# A nanobody against a colicin D domain

The target is a colicin D domain-containing protein from Enterobacterales, possibly just one domain of it. The binding site is a helical face with neighboring loops and strands.

Target: VIFVISDTKKNRETLTKFRDAIEEHLSDKDTVEKGTYRREKGSKVYFNPNTMNVVIIKSNGEFLSGWKINPDADNGRIYLETGEL

Starting nanobody: EVQLVESGGGLVEAGGSLRLSCVASGLDFDERAMAWFRQVPGQEREFVSHILPSGKKTYYADSVKGRFTISRDNAKNAMYLQMNELKPDDTAVYYCAARSGYSLRIIYPENYAFWGQGTQVTVSS

Predicted complex (target, then binder):
Amino acid sequence: VIFVISDTKKNRETLTKFRDAIEEHLSDKDTVEKGTYRREKGSKVYFNPNTMNVVIIKSNGEFLSGWKINPDADNGRIYLETGEL
Amino acid sequence: EVQLVESGGGLVEAGGSLRLSCVASGLDFDERAMAWFRQVPGQEREFVSHILPSGKKTYYADSVKGRFTISRDNAKNAMYLQMNELKPDDTAVYYCAARSGYSLRIIYPENYAFWGQGTQVTVSS
Repeated sequence: VIFVISDTKKNRETLTKFRDAIEEHLSDKDTVEKGTYRREKGSKVYFNPNTMNVVIIKSNGEFLSGWKINPDADNGRIYLETGEL
Repeated sequence: EVQLVESGGGLVEAGGSLRLSCVASGLDFDERAMAWFRQVPGQEREFVSHILPSGKKTYYADSVKGRFTISRDNAKNAMYLQMNELKPDDTAVYYCAARSGYSLRIIYPENYAFWGQGTQVTVSS
């Protein structure tokens, strides 16, 4: 199952599925706070090593962004090794 | 104004059942994960159960797994807790709670912004 979220649709069911995915990621016992996101001061980076998804939450608790880390790309490998996004 | 109103509490013999309800107003209910917590006087609020916005995935404290079932009806802005095989240790005030934003871990009361007034559940032996 892909954690690829499109929030451009105004359909309430699609938005509910999107919100479910964020909450499920954050509720998973294996999700940990890992690394930093320099483009948003005070944000938190939450990574799940089983799904490879990362979710960025603003300091005010709002969702900022999320995507699947690609361990075969240089930037994905650097994040996995150092936490830098 | 956001309001969460619990109902359905009462006195029940051990082994019995109760069904709690929480009706919400003043918020977009279907956008939010919801939870039940409980509290015994003099103790911290204890996590009981959590349900995702769609209702499709649920989470339970170990002490209630298999006995309690959380559900929601987004058309009615309502959340429910079916409590079966009740034990004296389940005696508490039960609160419904709604998330304000996203944070790691669902068991901490500080991760919920909106709270009901609570409904008392008393289980006699």

Structures and effects on binding are all calculated, never measured. Numbering is sequential along each chain, not by an antibody scheme. Mutations are in the nanobody, and the residues they contact belong to the target. Each mutant is made from, and compared with, the best so far, called the working design.

## CDR3 and the target's hydrophobic patch

Q: Nanobody Tyr102 rests on target Ile22, Glu23, Leu26, Ile57 and Phe63, while Asp30 pairs with target Arg12. What does D30S/A33S/Y102R/S103L do?

A: Predicted affinity is far lower, and no reliable complex emerges. Arginine probably suits this largely hydrophobic patch poorly, though the other mutations may contribute.

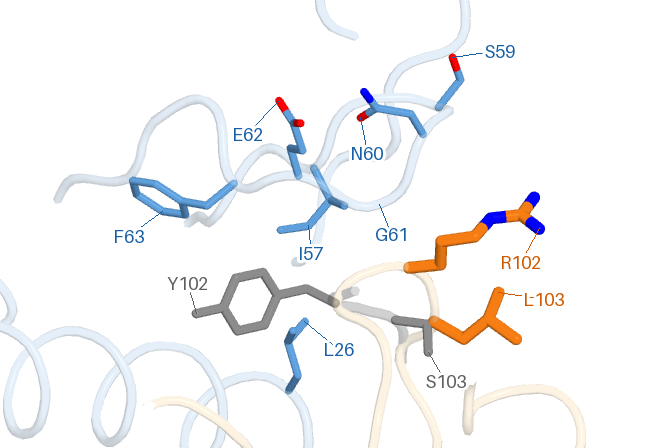
Y102R/S103L overlaid on the earlier pose near target Leu26, Ile57 and Phe63, with old side chains gray, new ones orange and target residues blue. Only one of the repeated predictions is pictured each time, with dashes for its possible hydrogen bonds; only those that persist from model to model count as bonds in the text.

Q: How does D28T/K56E/Y102F/S103R fare? Besides Tyr102's patch, these positions make only Ser103's light contact with target Leu26.

A: It ranks better and becomes the working design. Phe102 keeps the packing and a backbone hydrogen bond to target Gly61, so the hydroxyl seems dispensable. Thr28 and Arg103 only graze the target and Glu56 approaches like-charged Asp20, leaving the gain unexplained.

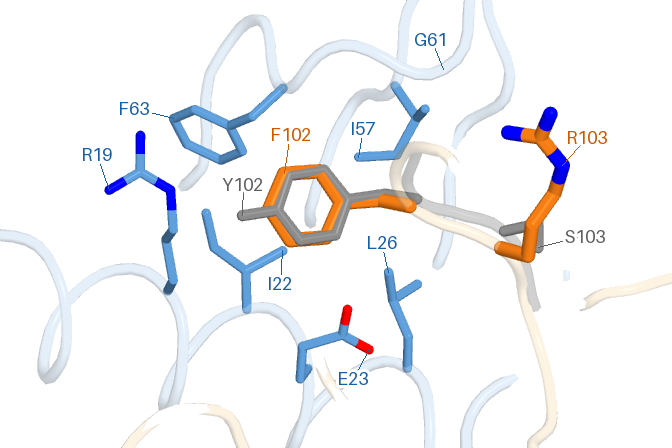
Y102F/S103R beside target Ile22, Leu26 and Gly61.

Q: Ser54 hydrogen-bonds to target Asp20, Tyr59 lies against Ser27, and Phe102 covers the patch. What about S54G/Y59V/F102L?

A: The calculation strongly disfavors it and finds no dependable pose. Losing a hydrogen-bonding side chain and two rings may remove too much together.

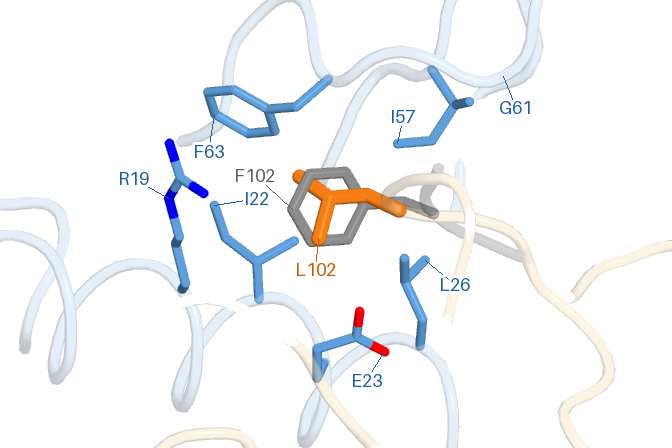
F102L near target Ile22, Leu26 and Phe63.

## The acidic helix face

Q: Pro53 sits against target Arg19, Asp20 and Glu23, Arg99 forms a salt bridge with Glu23, and Pro109 has no steady contact. What follows from P53A/R99G/P109S?

A: It is a much poorer predicted binder. Ala53 hydrogen-bonds to Asp20 through its backbone, but Gly99 loses the salt bridge and Ala33 stops packing on Glu23. Leaving that carboxylate without its positive partner is a plausible cause.

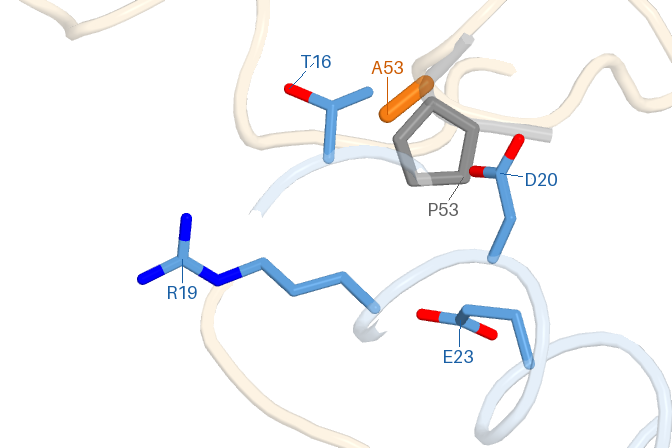
P53A beside target Arg19, Asp20 and Glu23.

Q: And P53A/I107T/A113G, where only Pro53 steadily touches the target?

A: Predicted affinity is higher, and all three are carried forward. Ala53 again bonds to target Asp20, plausibly using the backbone NH that proline lacks, and Tyr59 gains a hydrogen bond to Ser27. This suggests the previous loss came from R99G or P109S.

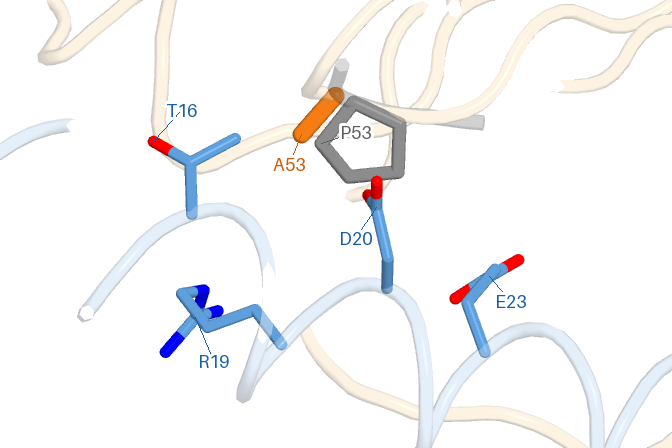
P53A near target Thr16 and Asp20.

## CDR1 and the CDR3 loop contacts

Q: Glu31 engages target Arg12 and Arg19, Thr28 and Arg103 make glancing contacts, and Gly113 makes none. How does T28D/E31D/R103L/G113A rank?

A: It ranks far worse, with no trustworthy pose. The shorter Asp31 may reach the arginines poorly, but its effect is not isolated.

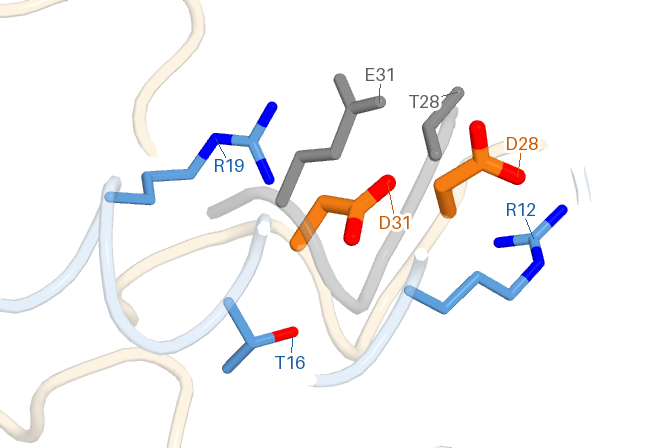
E31D/T28D near target Arg12, Thr16 and Arg19.

Q: Phe102 covers the patch, Thr28 brushes target Arg12, and Arg105 hydrogen-bonds to the backbone of Leu26, Asp28 and Thr31. What does T28N/F102L/R105H do?

A: It is predicted to weaken binding greatly. Leu102 retains most patch contacts, whereas His105 merely grazes Leu26. The lost hydrogen bonds are the likelier explanation.

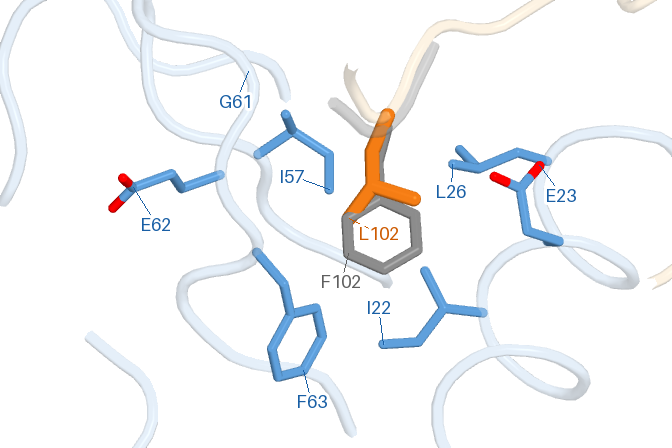
F102L among target Ile22, Leu26, Ile57 and Phe63.

Q: T28Q/D30L/L104Q replaces Thr28 and Asp30, both at target Arg12, and Leu104, which nestles against Leu26, Thr31 and Tyr46. What is the result?

A: Predicted affinity is much lower. Gln104 bonds to the Thr31 backbone but leaves Leu26, Arg105's hydrogen bonds disappear, and Leu30 cannot form the Arg12 salt bridge. Leucine at 104 may help seat the neighboring arginine.

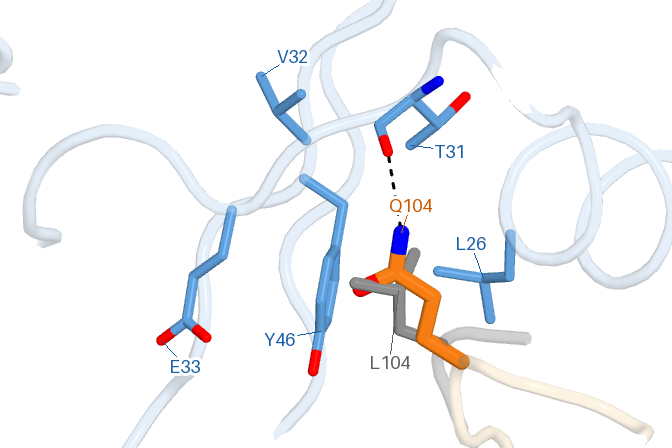
L104Q beside target Leu26, Thr31 and Tyr46.

Q: What about T28A/R105Q/I106M, with Thr28 near target Arg12, Arg105 holding the target backbone and Ile106 against Ser27?

A: The calculation strongly disfavors it. Gln105 and Met106 make only faint contacts, and Tyr59 leaves Ser27. Glutamine probably lacks the reach and multiple hydrogen-bond donors of arginine.

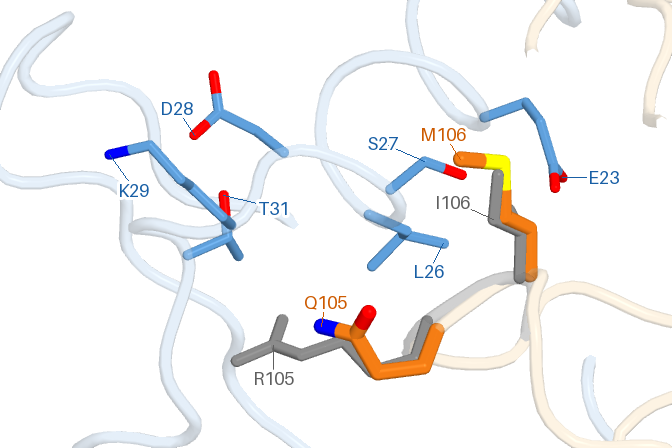
R105Q/I106M near target Leu26, Ser27 and Asp28.

## Aromatic and charged contacts

Q: Leu52 lies across target Asp20, Glu23 and Glu24, Tyr59 bonds to Ser27, and Phe102 occupies the patch. How does L52F/Y59R/F102Y compare?

A: It is a better predicted binder and becomes the working design. Phe52 covers the same three residues, His50 gains packing on Glu23, and Tyr102 keeps most patch contacts. Arg59 only brushes Glu24 and Ser27. A broader ring and extra positive charge may suit this acidic helix, though neither is tested alone.

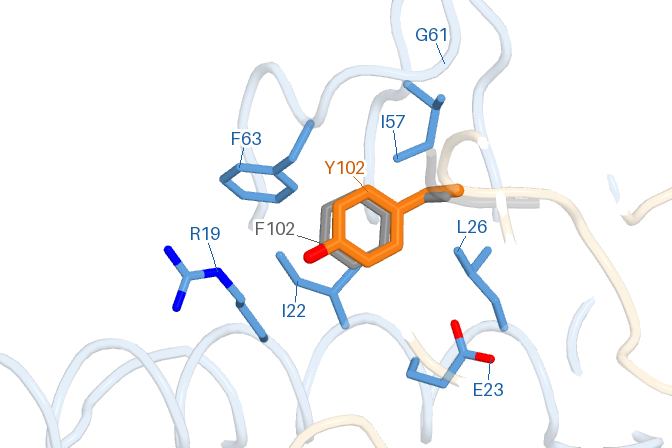
F102Y among target Ile22, Leu26, Ile57 and Phe63.

Q: Arg99 pairs with target Glu23, and Gly101 and Arg103 skim Gly61 on either side of Tyr102. What happens with R99K/G101F/Y102D/R103N?

A: It ranks far worse, and no convincing complex forms. A carboxylate on the hydrophobic patch is probably costly, and Phe101 may crowd the loop.

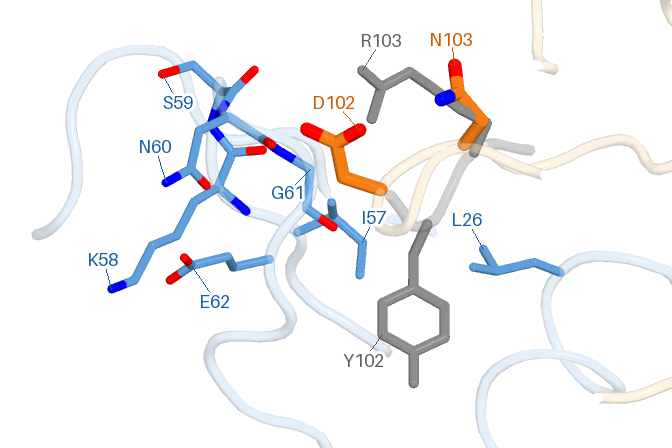
Y102D/R103N overlaid on the earlier pose near target Leu26, Ile57 and Gly61.

Q: E31D/F52R/Y102F/R105G alters the partners of target Arg19, the acidic helix, the patch and the Asp28–Thr31 loop, respectively. How does it fare?

A: Predicted affinity is far lower. Arg52 gains a salt bridge with Glu24 and Phe102 still packs, but Asp31 loses the Arg19 salt bridge and Gly105 keeps only the backbone bond to Leu26. These losses probably outweigh the new charge pair.

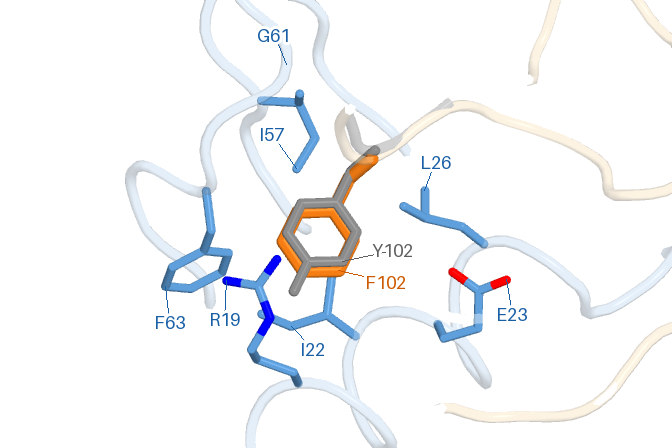
Y102F beside target Arg19, Leu26 and Phe63.

## CDR2 and the edges of the patch

Q: Ala33 touches target Glu23, Phe52 spans the acidic helix, and Ser54 bonds to Asp20. What does A33F/F52L/S54F do?

A: It is a poorer predicted binder. Phe33 adds packing on Arg19 and Asp20, and Phe54 on Glu13, Thr16 and Lys17, but the serine's side-chain hydrogen bond is gone and Leu52 misses Glu24. Extra bulk apparently does not compensate.

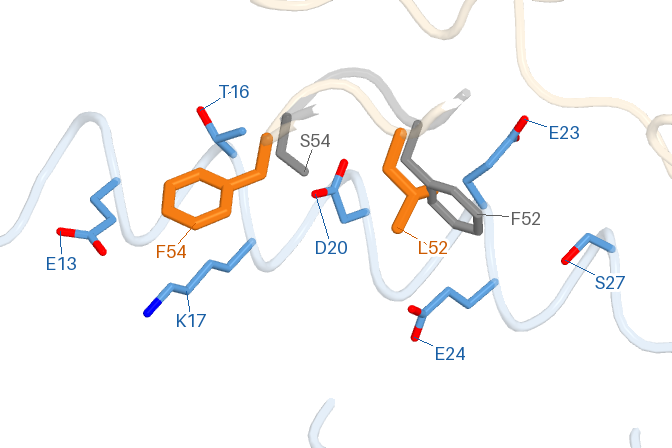
F52L/S54F along target Lys17, Asp20 and Glu24.

Q: His50 hydrogen-bonds to target Glu23, Phe52 and Ser54 meet Asp20, and Gly101 skims Gly61. What about H50F/F52K/S54F/G101Y?

A: The calculation heavily disfavors it and cannot place it reliably. Replacing two polar partners of the acidic helix with phenylalanines may be responsible.

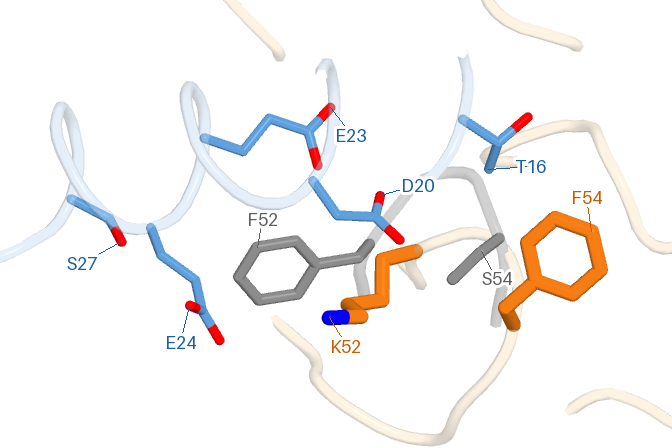
F52K/S54F near target Asp20, Glu23 and Glu24.

Q: S54G/G101N/Y102R/L104F changes the Asp20 partner, the glycine near target Gly61, and both hydrophobic contacts with Leu26. How does it rank?

A: It ranks much worse. Asn101 and Arg102 find no steady contact, Phe104 retains only Leu26, and Glu31 loses Arg19. Without its ring at 102, the nanobody appears to shift.

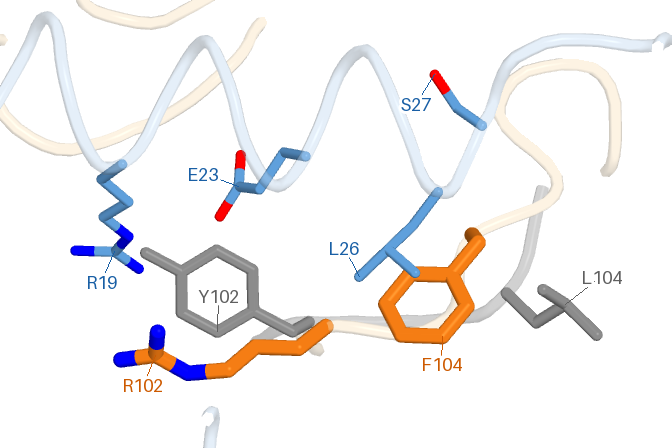
Y102R/L104F near target Glu23 and Leu26, with the old binder overlaid on the new pose.

Q: Glu31 pairs with target Arg19, Ala33 and Ala53 touch the helix, and Tyr102 covers the patch. What follows from E31I/A33I/A53P/Y102W?

A: It is predicted to weaken binding sharply, and the pose is uncertain. Isoleucine cannot form the salt bridge and tryptophan may be too large, but the causes cannot be separated.

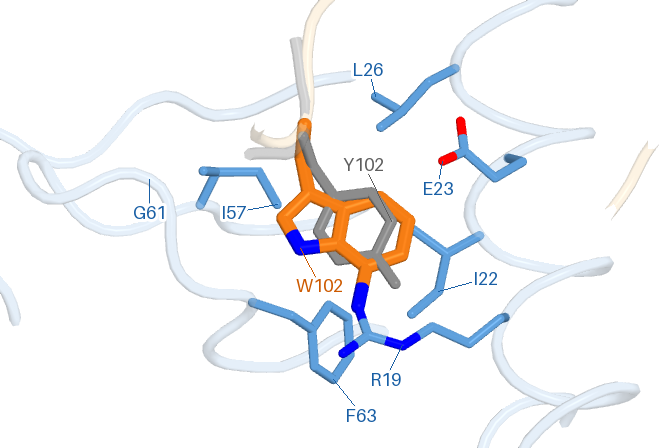
Y102W near target Ile22, Leu26 and Phe63.

Q: How does S54T/G101R/R105T compare, given the original contacts with target Asp20, Gly61 and the Asp28–Thr31 loop?

A: Predicted affinity is much lower. Thr54 preserves the Asp20 bonds, but Arg101 approaches like-charged Arg19 and Thr105 loses contact. Repulsion and the released loop are likely causes.

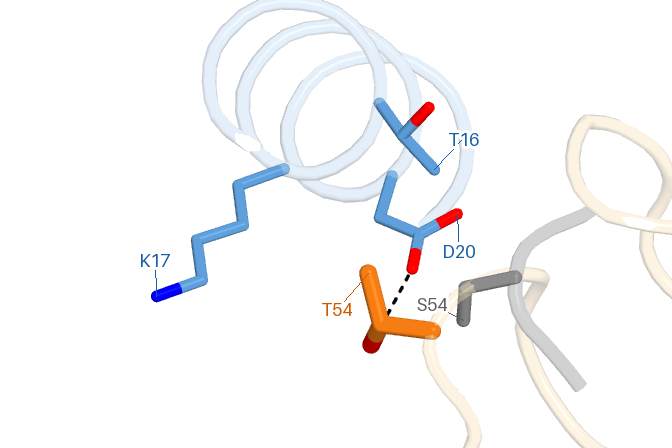
S54T beside target Thr16, Lys17 and Asp20.

Q: Phe52 lies on the helix, Lys57 pairs with target Glu24, and Gly101 skims Gly61. What does F52L/K57S/G101N do?

A: It is a far poorer predicted binder. Asn101 packs against Gly61, but Leu52 leaves Glu24 and Ser57 only brushes it. Losing both hold points on Glu24 probably matters.

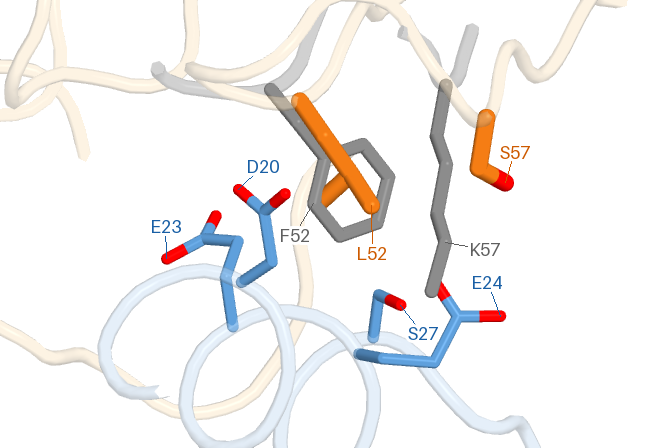
F52L/K57S near target Asp20, Glu23 and Glu24.

## What the target wants

The best design is the working design reached with L52F/Y59R/F102Y. It ranks far better than the start and carries D28T/L52F/P53A/K56E/Y59R/S103R/I107T/A113G.

Final nanobody: EVQLVESGGGLVEAGGSLRLSCVASGLTFDERAMAWFRQVPGQEREFVSHIFASGEKTRYADSVKGRFTISRDNAKNAMYLQMNELKPDDTAVYYCAARSGYRLRITYPENYGFWGQGTQVTVSS

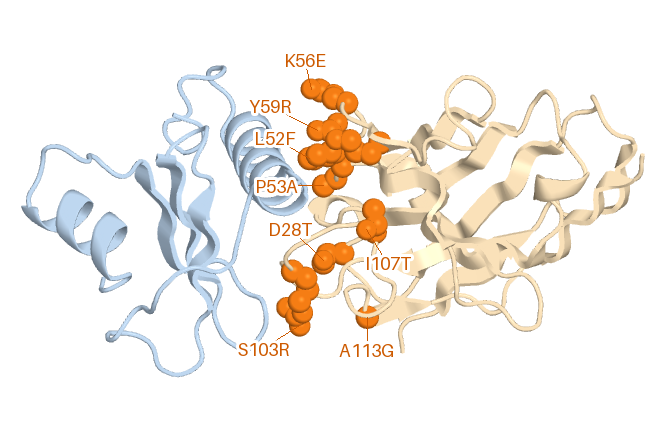
The final complex, target pale blue and nanobody pale orange, with side chains that differ from the start as orange spheres.

Mutations always come in groups, so individual preferences are inferred. The predictions favor Tyr or Phe at nanobody position 102 on the hydrophobic patch, Leu104 against target Leu26 and Tyr46, and Arg105 bonding to the target's loop backbone.

On the helix they favor matched polar partners: nanobody Glu31 for target Arg19, Ser54 for Asp20, His50 and Arg99 for Glu23, and Lys57 for Glu24. Phe52 lies across the acidic residues, with small side chains at 33 and 53.

The predictions argue against charge at 102, enlarging Gly101, shortening Arg105, and trading the helix's salt bridges and hydrogen bonds for hydrophobic bulk.